# Minibinder mutations against itaconyl-CoA hydratase

An arginine on a loop of itaconyl-CoA hydratase from Sphingomonadaceae gives this site a distinctive charged edge. Beyond it lies a largely hydrophobic surface of strands, loops and helices. The starting design, a 66-residue minibinder, meets the site with helix 1, helix 3 and the loop leading into helix 3. All structures and outcomes here are predicted by computation, not measured.

Target sequence: MSEVVYFEDVSVGDTIHFGPLSVSREEIIAFAAEYDPQPFHLSDEEAAATHFGSLSASGWQSTALFMKMFVAEMQKVQGRQEASLGAIGVDELRWLRPVRPGDTLRGMSEVIETKASRNRPEMGVVRTRVTMINQNDEPVMTMKPIALFRTRPA

Starting binder sequence: SNARMFMRMFMRMMFKAATGGDEETMKKYDALLDDVFDLAKKNGSDSSYAVSPDEWYDIWLKYFGR

Predicted structure:
Amino acid sequence: MSEVVYFEDVSVGDTIHFGPLSVSREEIIAFAAEYDPQPFHLSDEEAAATHFGSLSASGWQSTALFMKMFVAEMQKVQGRQEASLGAIGVDELRWLRPVRPGDTLRGMSEVIETKASRNRPEMGVVRTRVTMINQNDEPVMTMKPIALFRTRPA
Amino acid sequence: SNARMFMRMFMRMMFKAATGGDEETMKKYDALLDDVFDLAKKNGSDSSYAVSPDEWYDIWLKYFGR
């Protein structure tokens, strides 16, 4: 059984489910202290004076947690990522709802477009739509990653 | 910028997971990312994806080709 997913193996509508993963207060504070040290990501008292209302994770932390869950899912199939050339960016990143201590996150990645490169026939472009939800089935983040894959060797 | 910094982290984490992350391979990928973000800056974009797929692939070949 081939484990490698080449560009030709990717079809629009293909889905990957990821998670669940619980988010702790300590993780929220540690991430914010290092990467996004805004008071409302560090303290309930500070957050109470804002539209957040209570301590919430940085939106960037939510995006990193997607990555953690997605990679864990991909690693369940050995060699699956060997033809991946990596993600070159994301379109339409939206943080839709605060993520708070104790929330459980999960979601889905769906392929929405594949496009072979005309000028570089050994690779193609795959676009996906990611939706991450909390324990109440409420969306917390969406985005559209752009990834490159090798085509199958001749 | 904060957006560029996090996008670089995101791409690096994806690559490390995909390849197992040995030291030599990660050094090449870090150099690749330097070139990608330098080219994005020269293109006049603040976007974390301001290089085209073809441009990205050409940089990839520099470090991982043949």
């Amino acid at each position: 059984m081939s484990e490698v997913v080449y560009f030709e193996d990717v079809s629009v509508g293909d889905t990957i489910h990821f998670g669940p993963l619980s988010v702790s207060r300590e993780e929220i504070i540690a991430f914010a202290a290092e990467y996004d040290p805004q008071p409302f990501h560090l303290s309930d008292e500070e957050a109470a004076a804002t539209h957040f209302g209570s301590l919430s994770a940085s939106g960037w932390q939510s995006t990193a947690l997607f990555m953690k869950m997605f990679v864990a899912e991909m690693q369940k199939v050995q060699g699956r990522q060997e033809a991946s050339l990596g993600a070159i960016g994301v379109d339409e990143l939206r943080w839709l709802r605060p993520v708070r201590p104790g929330d459980t996150l999960r979601g889905m990645s769906e392929v929405i477009e594949t496009k072979a490169s005309r000028n570089r026939p050994e690779m193609g472009v795959v676009r996906t739509r990611v939706t991450m939800i909390n324990q109440n089935d409420e969306p917390v983040m969406t985005m559209k990653p752009i990834a490159l894959f090798r085509t199958r060797p001749a | 910028s904060n957006a560029r910094m996090f996008m670089r982290m995101f791409m690096r984490m994806m690559f490390k997971a995909a390849t197992g992350g040995d030291e030599e391979t990660m050094k090449k990928y870090d150099a690749l990312l330097d070139d990608v973000f330098d080219l994005a800056k020269k293109n006049g974009s603040d976007s974390s994806y301001a290089v085209s797929p073809d441009e990205w692939y050409d940089i990839w070949l520099k470090y991982f080709g043949r």

Binder helix 1 lays phenylalanines and methionines against target residues including Trp60, Met67 and Val90. Helix 3 covers target Leu85 and Ile88 and reaches that arginine, Arg120. Both chains begin with a tryptophan at position 60. Each variant is made from, and compared with, the incumbent, the best design so far.

## Tyr49Leu and Trp56His

With Tyr49Leu and Trp56His, the binder ranks about level with the starting design, which remains the incumbent. Binder Tyr49 lies against target Val90 and hydrogen-bonds to Asp91, whereas leucine only grazes them. In helix 3, His56 keeps the tryptophan's contact with target Ile88 but loses Leu85 and Leu148. The pose shifts, and a new hydrogen bond from binder Trp60 to the target's Leu85 backbone may offset these losses.

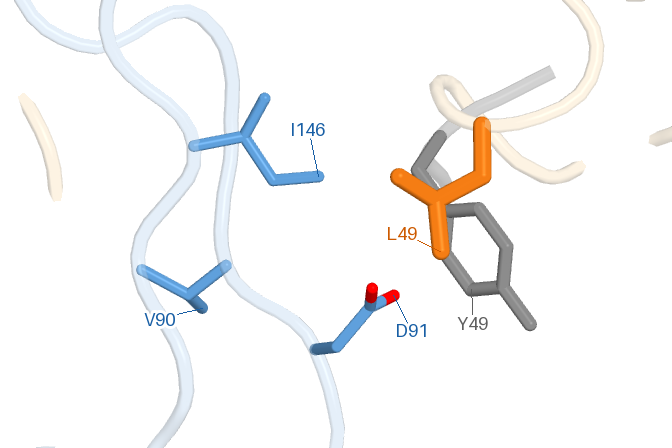
Tyr49Leu near target Val90, Asp91 and Ile146, with the old binder laid onto the new pose, the old side chain gray, the new one orange and target residues blue. Dashes in these pictures mark polar contacts in a single prediction; the description keeps to bonds found in a majority of the models.

## Ala17Thr and Tyr57Asp

The Ala17Thr and Tyr57Asp variant ranks far worse, and cannot be placed reliably on the target. In the incumbent, Ala17 touches target Val71, while Tyr57 rests among target Leu85, Arg120 and Met123 and hydrogen-bonds to Glu122. Aspartate would remove the ring and put a negative charge near that glutamate, a plausible cause, although the threonine may contribute.

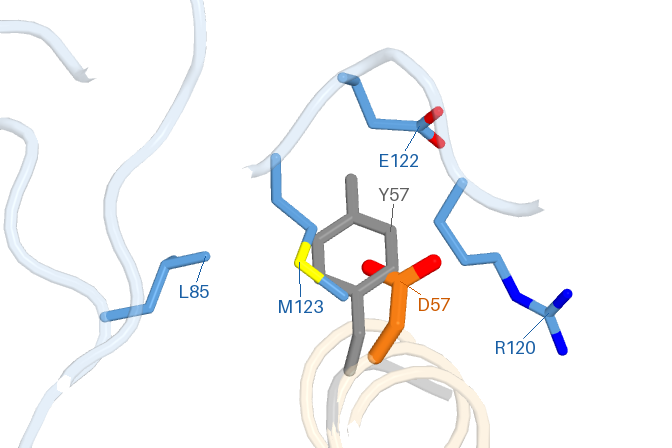
Tyr57Asp, with the variant laid onto the earlier pose, beside target Leu85, Arg120, Glu122 and Met123.

## Tyr49Asn, Val51Trp and Asp58Lys

Together, Tyr49Asn, Val51Trp and Asp58Lys rank worse. No dependable pose emerges, so only the old contacts offer clues. Binder Asp58 forms a salt bridge with target Arg120, which lysine would be expected to repel. In the binder loop, asparagine offers target Val90 less surface than tyrosine does, and tryptophan adds bulk where valine has no lasting target contact.

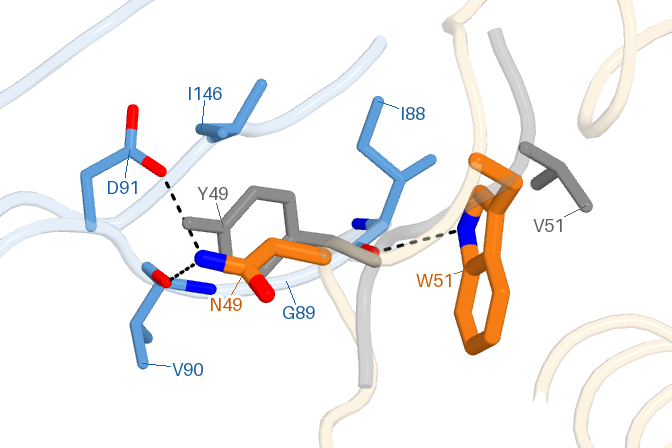
Tyr49Asn and Val51Trp, shown with target Ile88, Gly89, Val90, Asp91 and Ile146.

## Trp56Tyr and Trp60Tyr

A binder carrying Trp56Tyr and Trp60Tyr ranks better and becomes the incumbent. Tyr56 retains the packing against target Ile88 and Leu148 and adds a hydrogen bond to the Leu85 backbone. Tyr60 stays on target Leu85 and gains a hydrogen bond to Arg150. Tyrosine seems to suit this patch by offering a ring to its nonpolar side chains and a hydroxyl to nearby polar groups. Binder Phe6, Phe10 and Pro53 also gain contacts, and neither mutation can be credited alone.

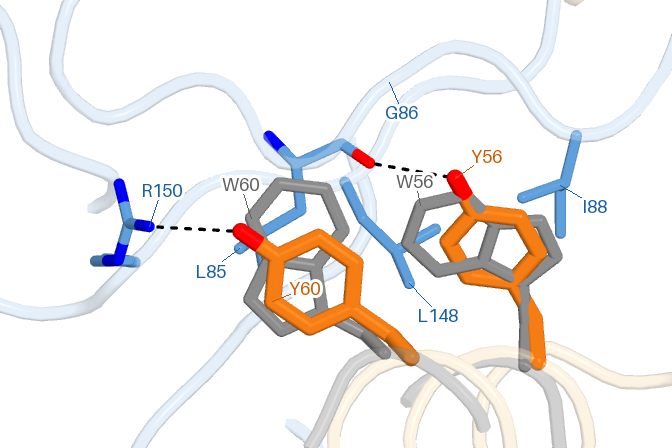
Trp56Tyr and Trp60Tyr beside target Leu85, Ile88, Leu148 and Arg150.

## Tyr56Trp and Asp58Asn

Pairing Tyr56Trp with Asp58Asn gives a design that ranks worse. Tryptophan still covers target Leu85, Ile88 and Leu148, but without the backbone hydrogen bond. At binder position 58, the salt bridge to target Arg120 becomes a hydrogen bond from a neutral amide. Either change in polar contact could account for the decline.

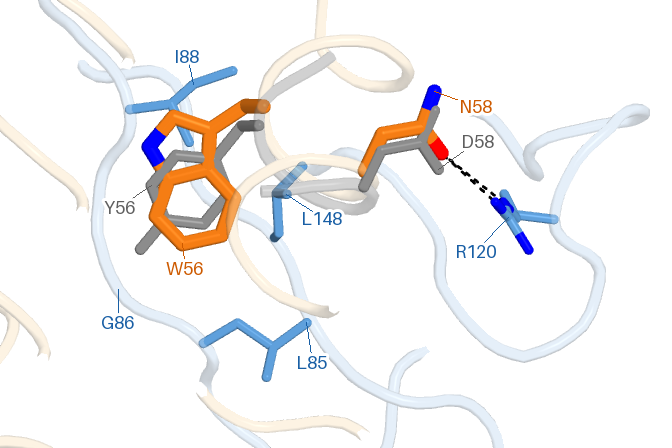
Tyr56Trp and Asp58Asn with target Leu85, Ile88, Leu148 and Arg120.

## Glu23Pro and Tyr49Leu

Glu23Pro with Tyr49Leu ranks better, and both are carried forward. In the outgoing incumbent, Tyr49 only brushes target Val90 and Asp91. Leucine settles against target Gly89 and Asp91, while neighbouring binder Ser48 gains a hydrogen bond to the target's Ile88 backbone, suggesting a closer fit of loop to strand.

Position 23, in binder helix 2, has no regular target contact before or after, so any effect there is probably indirect. Tyr49Leu brings no gain in its earlier pairing with Trp56His, so its value may depend on its surroundings.

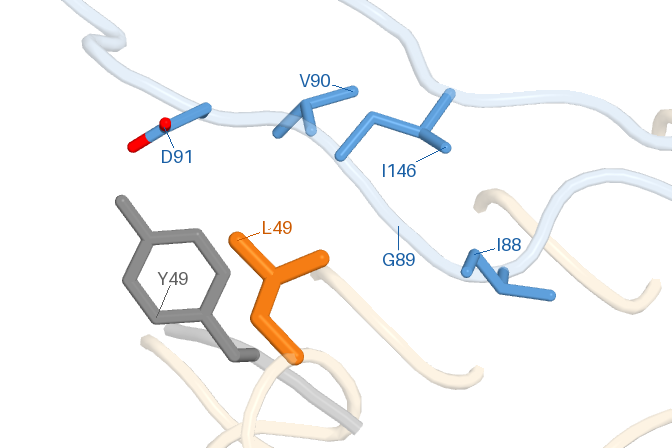
Tyr49Leu alongside target Ile88, Gly89, Val90, Asp91 and Ile146.

## Met14Ile and Tyr29Trp

After Met14Ile and Tyr29Trp, the design ranks worse. Binder Met14 reaches target Phe70, but isoleucine meets Met67 instead, and binder Ala17 loses touch with target Val71. A shorter, branched side chain may seat this part of helix 1 less well than flexible methionine. Binder position 29 only skims the target with either ring, at Ala87 before and at Leu85 and Gly86 after.

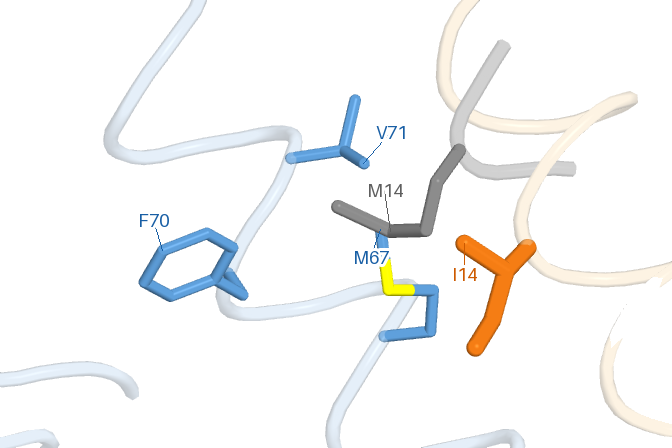
Met14Ile near target Met67, Phe70 and Val71.

## Tyr56Trp and Tyr60Trp

The reversions Tyr56Trp and Tyr60Trp rank worse than the incumbent. Packing changes little, with binder position 56 still on target Ile88 and Leu148 and position 60 on Leu85. The visible loss is the hydrogen bond from Tyr56 to the target's Leu85 backbone, although the bulk of the larger rings may also matter. The result mirrors the earlier exchange in the opposite direction.

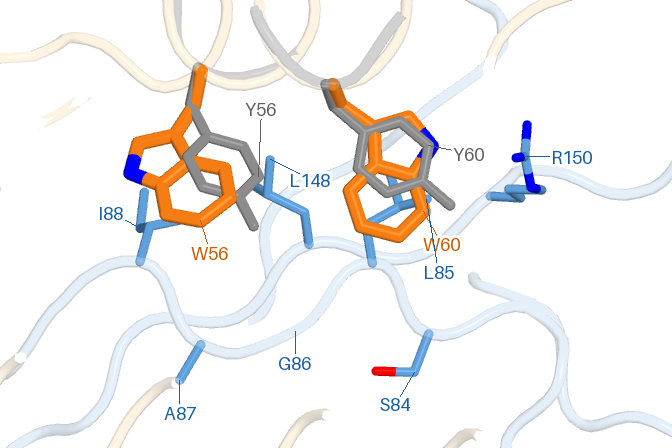
Tyr56Trp and Tyr60Trp beside target Ser84 through Ile88, Leu148 and Arg150.

## Phe10Ile and Leu49Phe

This variant combines Phe10Ile and Leu49Phe, and it ranks worse. Binder Phe10 occupies a hydrophobic pocket lined by target Met67, Ala87, Val90, Met143 and Pro145. Isoleucine touches target Trp60 and Thr63 instead, apparently lacking the reach to fill that pocket. Phe49 adds contact with target Val90, but binder Ser48 loses its hydrogen bond and Met14 leaves target Phe70, so the cost may be spread across helix and loop.

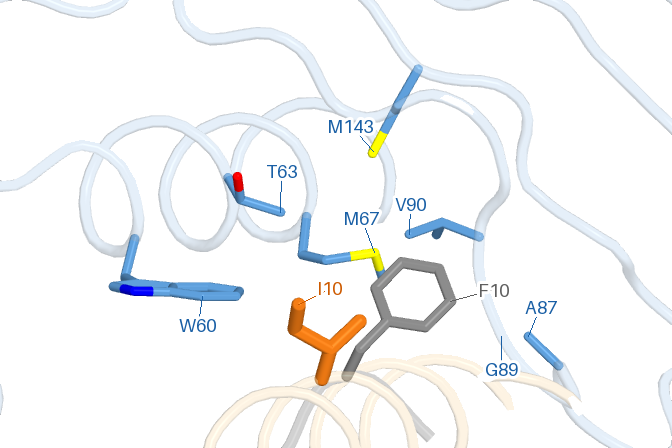
Phe10Ile among target Trp60, Thr63, Met67, Ala87, Val90 and Met143.

## Asn2Leu and Asp54Phe

Introducing Asn2Leu and Asp54Phe makes the binder rank worse. Leu2 lies against target Trp60, which asparagine hardly reaches. Phe54 spreads over target Asn119, Arg120 and Met123, but gives up aspartate's hydrogen bond to Ser117 and its negative charge beside Arg120. Added nonpolar contact seems a poor exchange for those interactions at this polar loop.

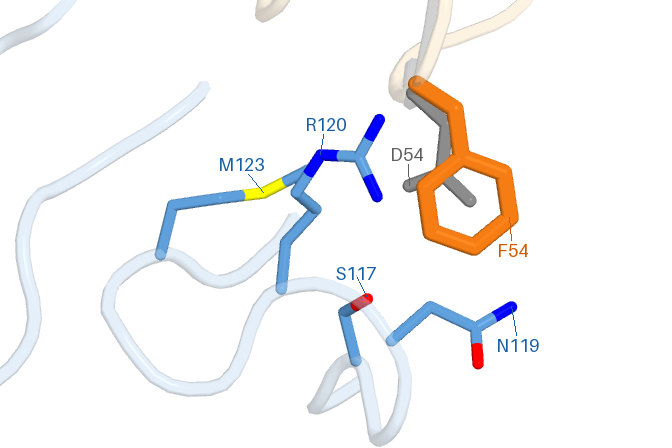
Asp54Phe next to target Ser117, Asn119, Arg120 and Met123.

## Ala3Glu, Phe10Leu and Tyr57Met

The combination of Ala3Glu, Phe10Leu and Tyr57Met ranks worse. Like isoleucine, leucine at binder position 10 loses the pocket contacts and meets target Thr63. Met57 preserves much of the tyrosine's packing, but not the hydrogen bond to target Glu122. Binder position 3 stays at the fringe of target Trp60, making the lost aromatic side chains the likelier causes.

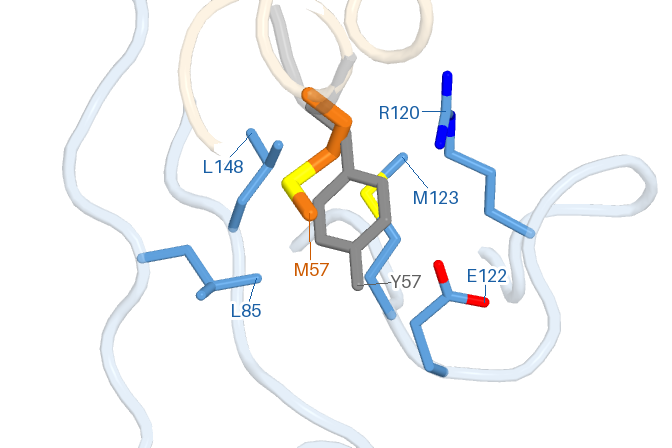
Tyr57Met with target Leu85, Arg120, Glu122, Met123 and Leu148.

## Met11Lys and Tyr60Phe

With Met11Lys and Tyr60Phe in place, the design ranks far worse. Binder Met11 nestles against target Ala87 and Ile88. Lysine trades that packing for a hydrogen bond to the Ala87 backbone, and binder Phe10 loses target Val90. Partly burying a charge on this hydrophobic surface is probably costly. Binder Phe60 keeps contact with target Leu85 but lacks a hydroxyl, and its share of the decline cannot be separated.

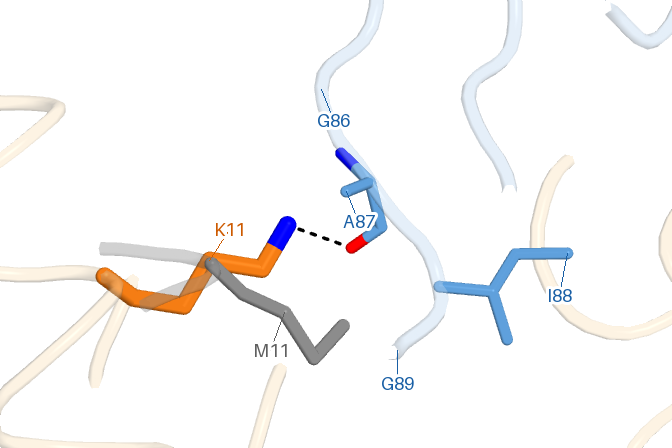
Met11Lys beside target Gly86, Ala87, Ile88 and Gly89.

## Asn2Met and Tyr56His

Asn2Met and Tyr56His yield a variant that ranks better and takes over as incumbent. Methionine turns a glancing contact with target Trp60 into packing, plausibly because its flexible nonpolar chain fits the broad ring. His56 stays on target Ile88 and Leu148 without the hydrogen bond to Leu85, so that bond is not essential, and ring size may better explain the tryptophan results. Elsewhere, binder Leu49 gains target Ile146 and binder Met7 loses target Val90. Either mutation, or both, could supply the gain.

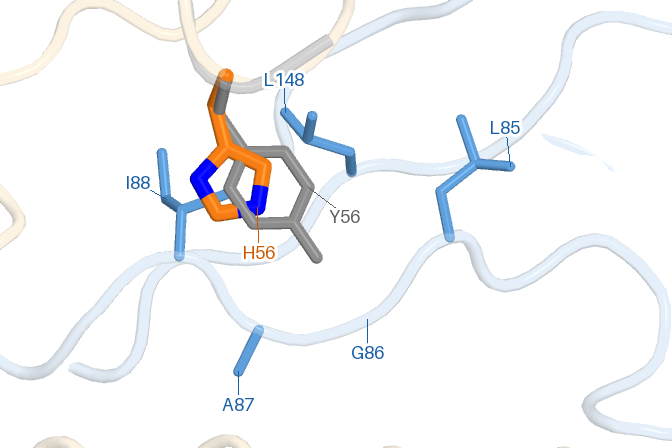
Tyr56His near target Leu85 through Ile88 and Leu148.

## Met2Asn, Tyr57Ile and Tyr60Arg

Taken together, Met2Asn, Tyr57Ile and Tyr60Arg rank far worse and leave the pose uncertain. They remove the methionine that covers target Trp60 and the tyrosines that hydrogen-bond to target Glu122 and Arg150. The new arginine would also bring a like charge toward Arg150. Any of these changes could contribute.

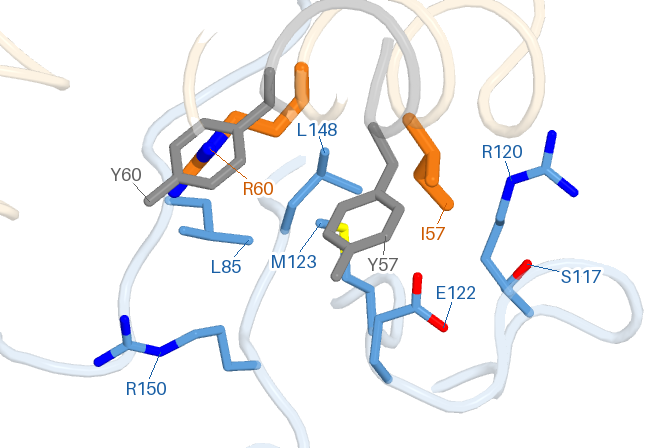
Tyr57Ile and Tyr60Arg, shown with target Leu85, Arg120, Glu122, Met123 and Arg150.

## Ala3Glu and Ser48Pro

Ala3Glu plus Ser48Pro leaves the ranking essentially unchanged, and the incumbent stays. Proline gives up serine's hydrogen bond to the target's Ile88 backbone and only lightly touches Ile88 and Gly89. Glu3 loses alanine's marginal contact with target Trp60. Binder Met7 regains target Val90, while binder Phe10 loses target Pro145. Proline may stiffen the loop enough to compensate for the missing bond.

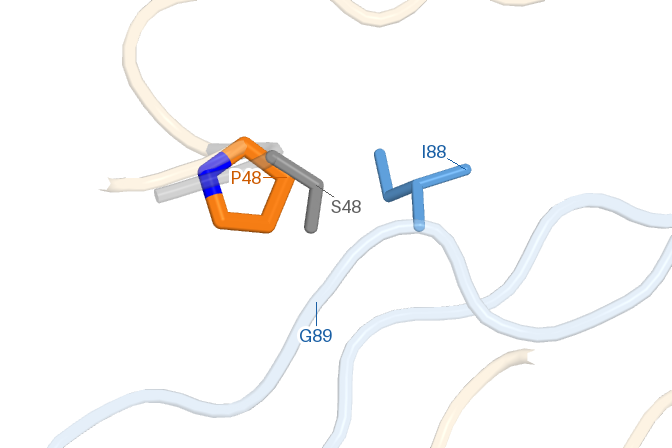
Ser48Pro beside target Ile88 and Gly89.

## Ala3Glu, Asn43Arg and Ser48Pro

When Ala3Glu, Asn43Arg and Ser48Pro come together, the variant ranks better, and all are kept. Glu3 grazes target Trp60, Pro48 again forfeits the hydrogen bond, and binder Met7 again picks up target Val90. Asn43Arg is the only sequence difference from the preceding variant, which points to it as the source of the gain in this background. Yet neither residue at that helix 2 position makes sustained contact with the target, so its contacts do not explain the result.

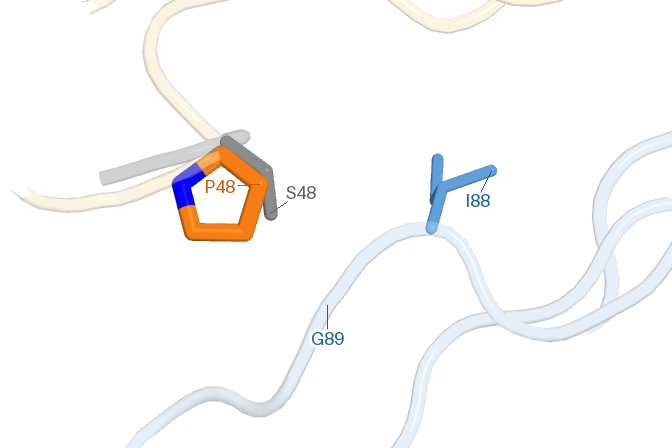
Ser48Pro in this variant, with target Ile88 and Gly89.

## The final design and what the target wants

This last variant is the best overall and ranks far better than the start, with a confidently predicted interface. It carries Asn2Met, Ala3Glu, Glu23Pro, Asn43Arg, Ser48Pro, Tyr49Leu, Trp56His and Trp60Tyr.

Final binder sequence: SMERMFMRMFMRMMFKAATGGDPETMKKYDALLDDVFDLAKKRGSDSPLAVSPDEHYDIYLKYFGR

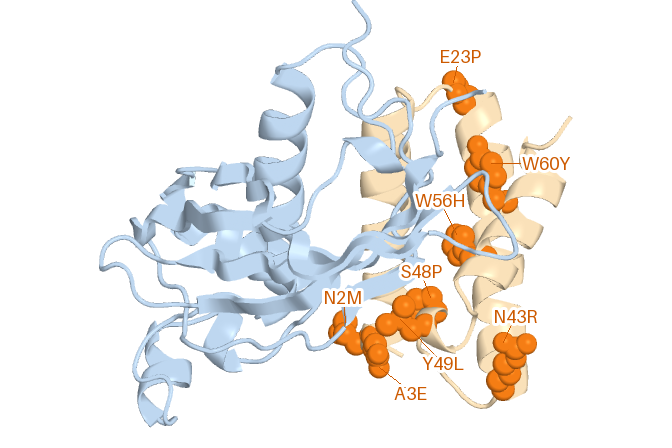
The whole final complex, with the target pale blue, the binder pale orange and side chains that differ from the start as orange spheres.

Because the mutations come in groups, preferences at single positions are inferences. Along binder helix 1, the predictions favor a hydrophobic face: Phe10 in the pocket by target Met67 and Met143, Met11 on Ala87 and Ile88, and Met14 reaching Phe70. Binder Met2 and Phe6 cover target Trp60. In the binder loop, leucine at 49 suits the target strand around Gly89.

On helix 3, they favor rings combined with polar groups: histidine or tyrosine at 56 against target Ile88, and tyrosines at 57 and 60 that cover target Leu85 while hydrogen-bonding to Glu122 and Arg150. Aspartates at binder positions 54 and 58 complement target Ser117 and Arg120.

The predictions argue against aliphatic replacements for binder Phe10, a positive charge at 11, tryptophans at 56 and 60, loss of the tyrosine at 57, and removal of the acids facing the target's arginine loop.